The target is a DUF4224 domain-containing protein from Pseudomonadota.

Target sequence: MESPLFLTADELSTLTGFKSPARQVEWLRTKGWRFEVNGNRRAIVARKYAEKMLGCGVPEAQTYQPNFGAMQGA

Starting antibody Fv, with VH and VL each numbered sequentially: VH: EVQLVESGGGLVQPGGSLRLSCEASEITISDDFMNWVRQAPGKGLEWVSIIFTLGRTNYADSVKGRFTISRDNSKNTMYLQMNSLRAEDTAVYYCARNDSEIEELFWGQGTLVTVSS VL: QSVLTQPPSVSAAPGQKVTISCSGSSSKIIRSYVSWYQQLPGTAPKLLIYDDNKRLSGIPDRFSGSKSGTSATLGITGLQTGDEADYYCGTLDVSISRNVFGGGTKLTVL

Backbone model:
Amino acid sequence: MESPLFLTADELSTLTGFKSPARQVEWLRTKGWRFEVNGNRRAIVARKYAEKMLGCGVPEAQTYQPNFGAMQGA
Amino acid sequence: EVQLVESGGGLVQPGGSLRLSCEASEITISDDFMNWVRQAPGKGLEWVSIIFTLGRTNYADSVKGRFTISRDNSKNTMYLQMNSLRAEDTAVYYCARNDSEIEELFWGQGTLVTVSS
Amino acid sequence: QSVLTQPPSVSAAPGQKVTISCSGSSSKIIRSYVSWYQQLPGTAPKLLIYDDNKRLSGIPDRFSGSKSGTSATLGITGLQTGDEADYYCGTLDVSISRNVFGGGTKLTVL
């Protein structure tokens, strides 16, 4: 039911255009993506981060700003 | 059959410059990570420089600021511009590629650089 | 520079078996695929083993690779005098954006 935390190997291949782990890492590094490298030379990219990088996601809403003037004046 | 052919080695005085070339056949060099690796006489292998598929480069600390790796995709050729050469740069210089699938090195036959007064 | 550690030399008689070890800092071998290269006298290095234990096409099955814990190992059985060479382990270390090599091991067949 829940999406995996990290992109799958197939999703990384689709994202980067490369199947090889080193080429995937080089693509991510060159494009300025955040990633980690695991013990098998594989890139680890968070799913929610990848979606945000490509412009998918809700802009941070301005949900609350305290009115410091009103609070202090009370 | 894939071949890497180095050229441009020779005798040069300390402080001089040389440009090495590596011409590839049967592959497109921009698809592989391309490396220079050197071997001083009687010594082991020392990685020198790499150019990645998208053009980013990296260098061994011992050559930073003096050596520049580059490539010309239209000629399928990689280069190493070596400036401010020192006696310790004397070595056979190998062109080596990290294959796109195997990701490990396949080697040319090398070109000798001798830095001596 | 990162250096993979190899014994400087090993020797054995024709027909025998030899192993060559390759170790890095304590956790680095576990995190990298290891390759092995043969350098015959006067020639360029040649890839034998990649991905720790996969033989390149055309390499005899007398050559094998393995990795366990903190080290990688090249095994050569049925030694022949033509196996006299320097052997290097190596890896493409994507974390530091470079290829790294061991110091090399001279194999003598006596």

All structures and binding outcomes here are computed, not measured.

## VL S97R

VL S97, in CDR-L3, hydrogen-bonds to target R29. In the model, does S97R tighten or loosen the complex?

It loosens the modelled complex, so the starting design remains the baseline. No reliable pose emerges, perhaps because a small hydrogen-bonding partner has become a long cation beside another arginine.

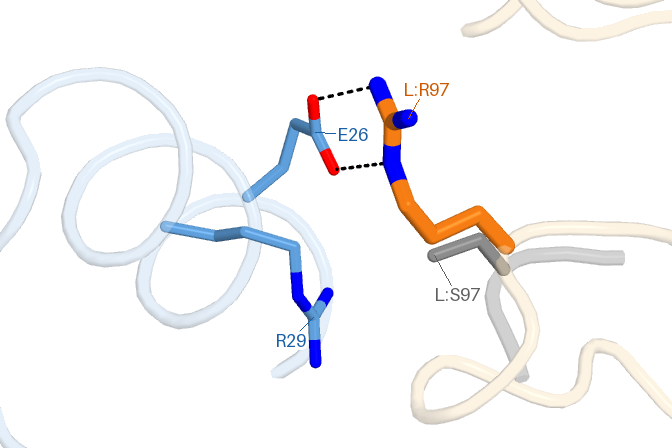
VL S97R is shown near target E26 and R29, with the old side chain gray, the new one orange and target residues blue. In every panel, a dashed line is a polar contact in that particular model; the text counts only contacts that most of the models share.

## VL V94M

VL V94, in CDR-L3, rests against target A22, V25, V37 and R41, with a backbone hydrogen bond to R29. Assuming V94M is introduced, is binding predicted to drop?

No, it is predicted to rise, and this variant becomes the baseline. Methionine trades target V37 for E26 and keeps the other contacts. Target R41 gains VH E103 packing and a VL S32 hydrogen bond, while VL Y33 shifts its packing to target N40. The longer, flexible side chain probably fits the helix better.

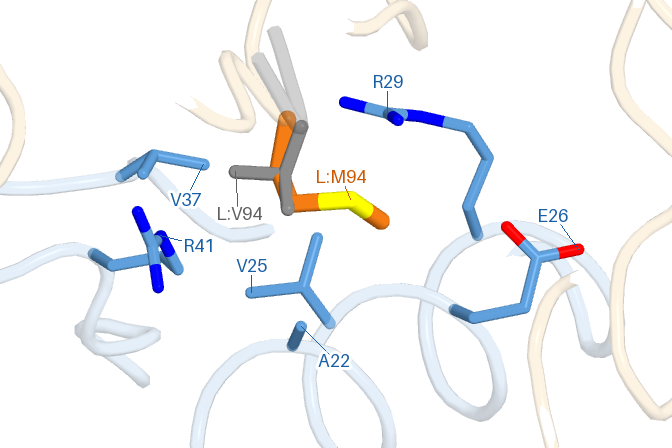
VL V94M is shown with target A22, V25, E26, R29, V37 and R41.

## VH F52G

VH F52, in CDR-H2, lies against target E26. Would F52G disrupt binding?

Yes, predicted binding is severely disrupted, and F52 stays. The model cannot place this variant with confidence. Glycine likely leaves a gap where the ring sits and makes the loop floppier.

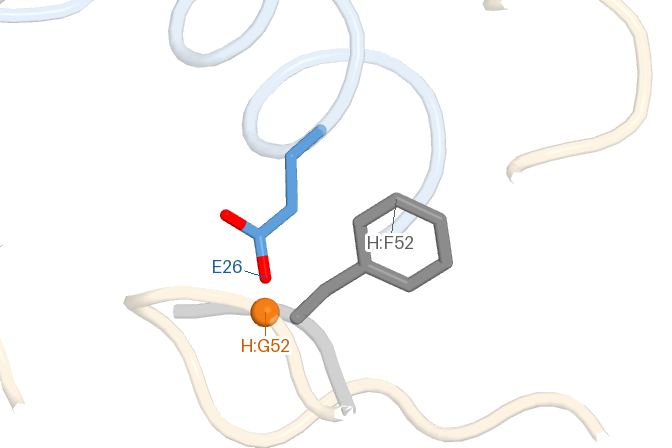
VH F52G is shown with target E26.

## VH E104Y

VH E104, in CDR-H3, forms a salt bridge with target R41. Does E104Y make the modelled complex tighter or looser?

It is predicted to be much looser, and the baseline stands. There is no dependable pose to inspect, but a neutral ring cannot supply the charge pairing, which may explain the loss.

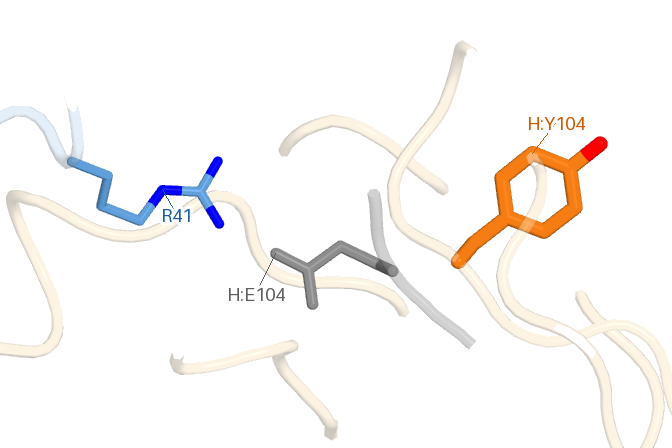
VH E104Y is shown with target R41.

## VH L54A

VH L54, in CDR-H2, nestles against target W27 and T30. With L54A, is binding expected to fall?

Yes, it is expected to fall, so leucine stays. Alanine makes no lasting target contact, although VL Y33 regains its packing against target R41. A methyl group seems too short to cover this patch of helix.

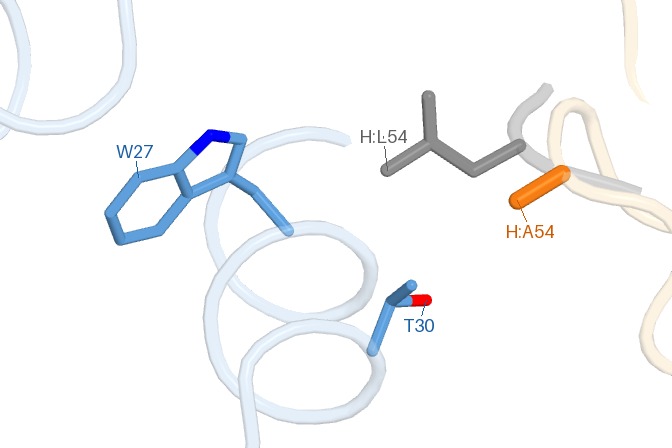
VH L54A is shown with target W27 and T30.

## VL M94D

VL M94 touches target A22, V25, E26 and R41 and has a backbone hydrogen bond to R29. Would M94D disrupt binding?

Yes, the predicted loss is large, and methionine is kept. No convincing pose results. A short, charged side chain is probably costly to bury against target A22 and V25, and E26 may repel it.

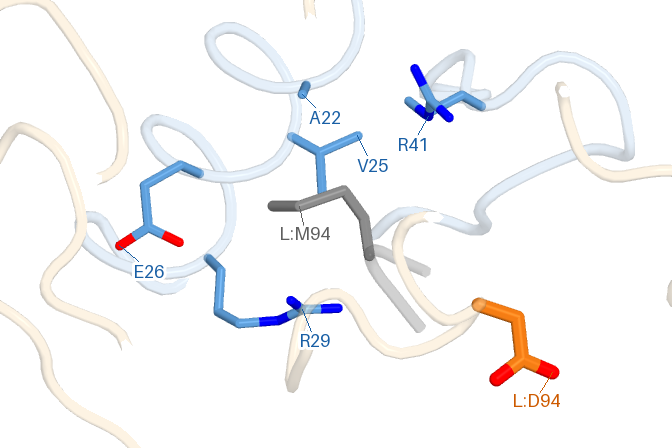
VL M94D is laid onto the baseline pose, with target A22, V25, E26, R29 and R41.

## VL R31N

VL R31, in CDR-L1, only grazes the target from V37 to R41. Does R31N strengthen or weaken the computed complex?

It weakens the computed complex and is not kept. Asparagine meets target G39 and forms a backbone-to-backbone hydrogen bond with N40, as VL S32 does with target G39. However, VL S32 loses its bond to target R41, and VH D32 its salt bridge to target R23. These arginine contacts apparently outweigh the gains.

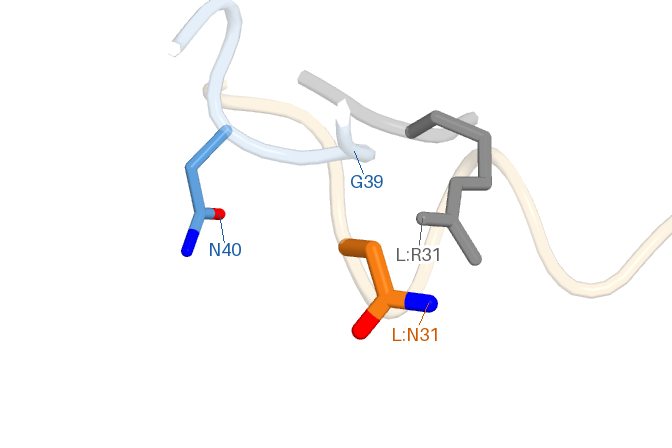
VL R31N is shown with target G39 and N40, the old binder laid onto the new pose.

## VH D99P

VH D99, in CDR-H3, just brushes target R23. If D99P is introduced, is binding predicted to drop?

Yes, a drop is predicted, and the baseline holds. Proline touches the target just as lightly, but target R41 loses its VH E104 salt bridge and VH E103 packing, and VL Y33 leaves target N40. Proline's rigid backbone may reshape the loop that presents both glutamates.

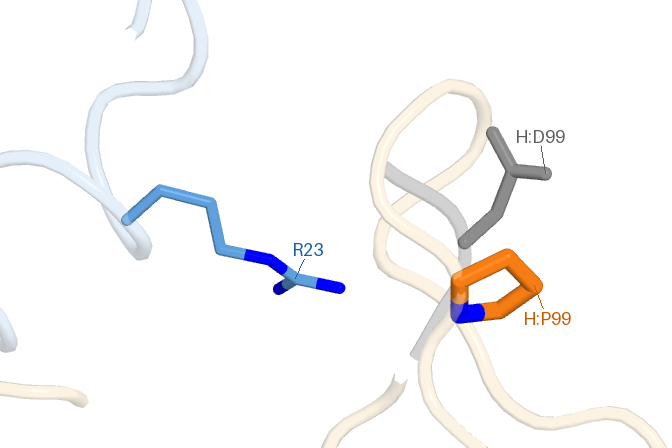
VH D99P is shown with target R23.

## VH E104W

In the baseline, VH E104 pairs its charge with target R41. Would E104W disturb binding?

Yes, modelled binding suffers greatly, so glutamate remains. Tryptophan finds no stable contact. Target R41 also loses VH E103 packing and the VL S32 hydrogen bond, and target R23 its backbone bond with VH D31. As with tyrosine, aromatic bulk appears to be no substitute for the charge.

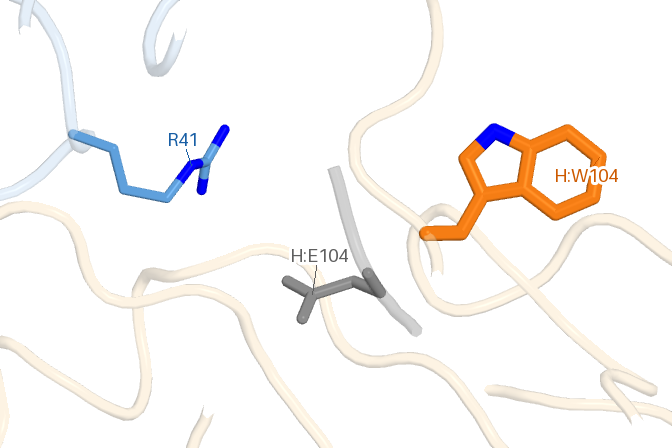
VH E104W is shown with target R41.

## VL L92E

VL L92, in CDR-L3, lies against target R41 and makes a backbone hydrogen bond to it. In the model, does L92E tighten or loosen the complex?

It loosens the modelled complex sharply and is discarded. The pose is too uncertain to interpret. An acid beside arginine looks attractive, but this site may need leucine's nonpolar shape, with two VH glutamates already serving the charge.

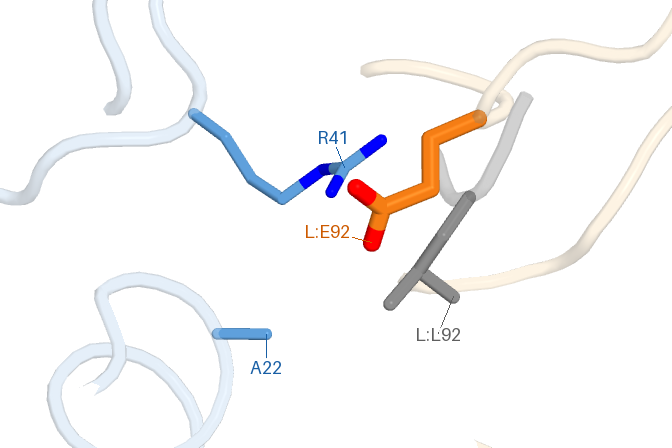
VL L92E is laid onto the baseline pose, with target A22 and R41.

## VL L92F

Suppose VL L92, with its packing and backbone bond to target R41, receives the replacement L92F. Is binding predicted to decline?

Yes, it is predicted to decline steeply, and leucine stays. Phenylalanine contacts target A22 instead of R41. VL Y33 gains packing against target R41, but VH E103 loses its packing against both residues and its hydrogen bond to the A22 backbone. The ring probably crowds that glutamate, so hydrophobicity alone seems insufficient.

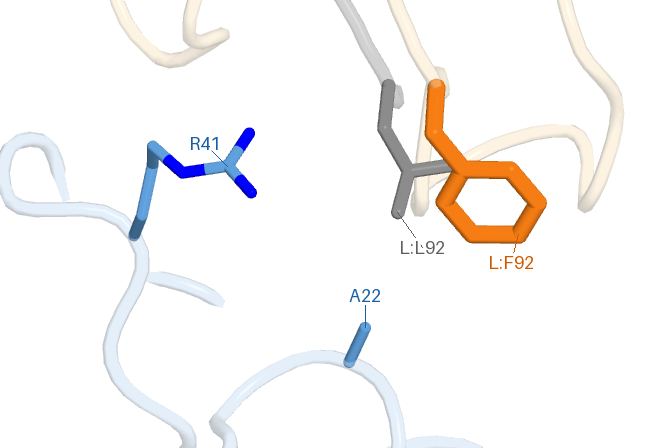
VL L92F is shown with target A22 and R41.

## VH T53D

VH T53, in CDR-H2, makes only glancing contact with target R23 and E26. Would T53D disrupt binding?

No, it enhances predicted binding and joins VL V94M in the baseline. Aspartate forms a salt bridge with target R23. The gain likely comes from giving an underused position a complementary charge without sacrificing other contacts.

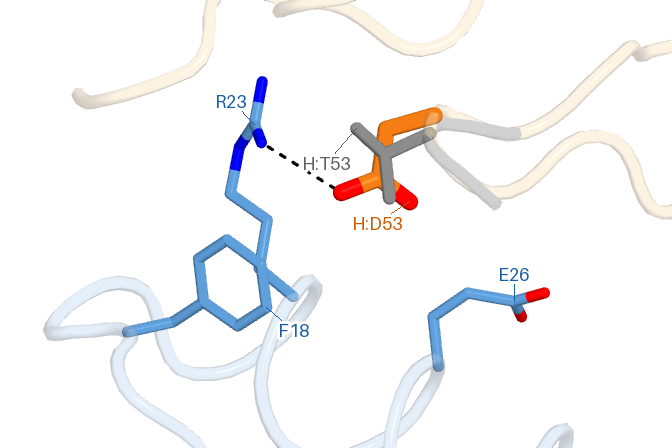
VH T53D is shown with target F18, R23 and E26.

## VL Y33K

VL Y33, in CDR-L1, leans on target N40. Does Y33K tighten or loosen the modelled complex?

It tightens the modelled complex and is carried into the baseline. Lysine still meets target N40, while VH S100 loses a backbone hydrogen bond to target S20. These contacts do not explain the improvement.

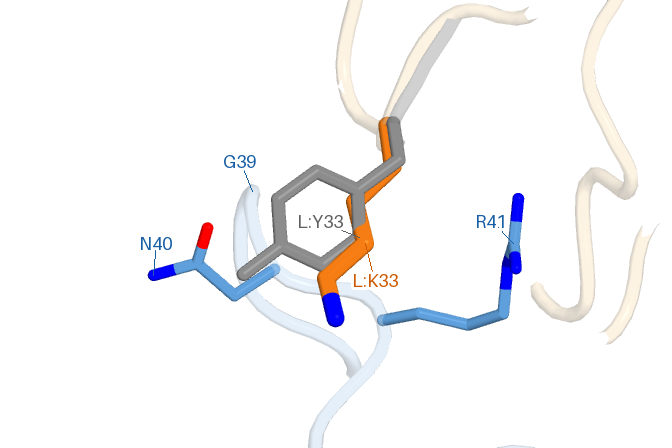
VL Y33K is shown with target G39, N40 and R41.

## VL I29G

VL I29, in CDR-L1, has no consistent contact with the target. Assuming I29G is introduced, is binding predicted to drop?

No, it is predicted to stay about level, and the baseline is unchanged. Glycine makes no regular contact either, suggesting that this side chain matters little to the interface.

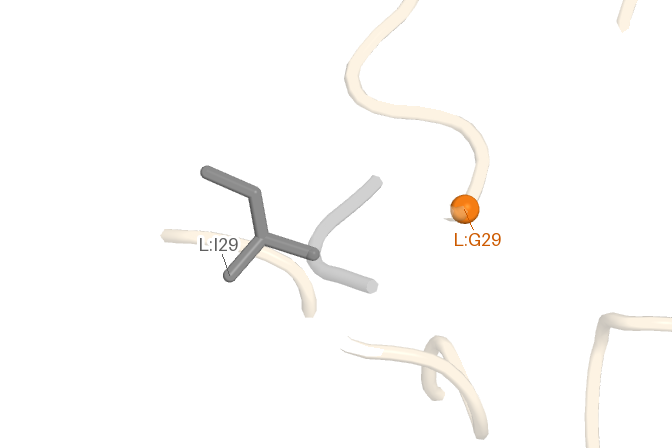
VL I29G is shown with the old binder laid onto the new pose and no target residue close enough to draw.

## VL M94E

VL M94 still sits against target A22, V25, E26 and R41, with its backbone bond to R29. Would M94E impair binding?

Yes, predicted binding is badly impaired, so methionine remains. Glutamate keeps only the backbone bond. VH F33 picks up target E26 and VL R31 target G39, but VH E103 and E104 both lose their salt bridges to target R41. Together with aspartate, this suggests that the site needs nonpolar packing, which length alone cannot provide.

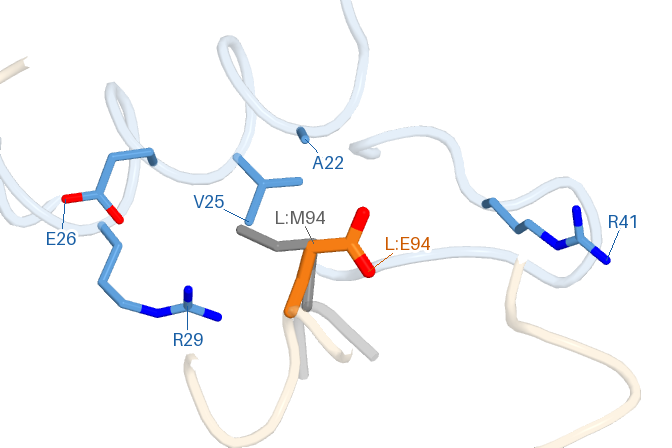
VL M94E is shown with target A22, V25, E26, R29 and R41.

## VH E103L

VH E103, in CDR-H3, hydrogen-bonds to target S20 and the A22 backbone, presses against A22 and R41, and forms a salt bridge with R41. Does E103L tighten or loosen the computed complex?

It loosens the computed complex greatly and is not adopted. Leucine touches target A22 and R23 in a shifted pose. VH F33 moves from target A22 to E26, and VH D53 approaches that same acid. VH E104 loses its salt bridge, and VL K33 leaves target N40. The glutamate's polar network probably anchors the whole pose.

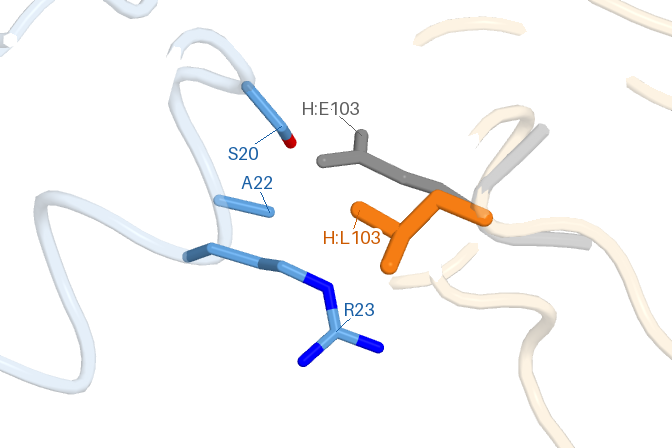
VH E103L is shown with target S20, A22 and R23, the old binder laid onto the new pose.

## Which design comes out best?

The best design combines VH T53D with VL Y33K and V94M. Its interface is modelled with confidence, and it is predicted to bind far better than the start.

Final sequence: VH: EVQLVESGGGLVQPGGSLRLSCEASEITISDDFMNWVRQAPGKGLEWVSIIFDLGRTNYADSVKGRFTISRDNSKNTMYLQMNSLRAEDTAVYYCARNDSEIEELFWGQGTLVTVSS VL: QSVLTQPPSVSAAPGQKVTISCSGSSSKIIRSKVSWYQQLPGTAPKLLIYDDNKRLSGIPDRFSGSKSGTSATLGITGLQTGDEADYYCGTLDMSISRNVFGGGTKLTVL

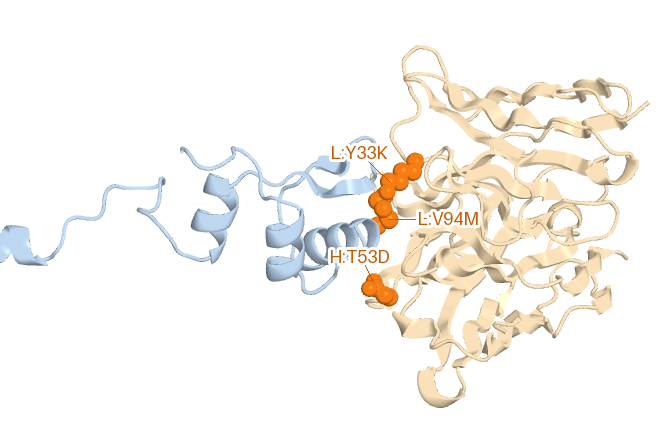
The whole final complex is shown with the target pale blue, the binder pale orange and side chains that differ from the start as orange spheres.

## What does this target want from a binder?

The predictions favor acids facing two target arginines: VH E103 and E104 at R41, and VH D53 at R23. Around target R41 they also favor leucine at VL 92, supported by hydrogen bonds from VL S32 and T91, neither of which is varied here. Lysine is preferred to tyrosine at VL 33, for unclear reasons.

Along the target helix, they favor substantial nonpolar side chains: methionine at VL 94, phenylalanine at VH 52 and leucine at VH 54. Facing target R29, the small, polar VL S97 fares better than arginine.

They argue against acids at VL 92 or 94, aromatic rings at VL 92 or VH 104, leucine at VH 103, and trimming VH 52 or 54. Even peripheral replacements such as VH D99P and VL R31N can cost contacts elsewhere. An added acid seems to help where it gains a partner without displacing good packing.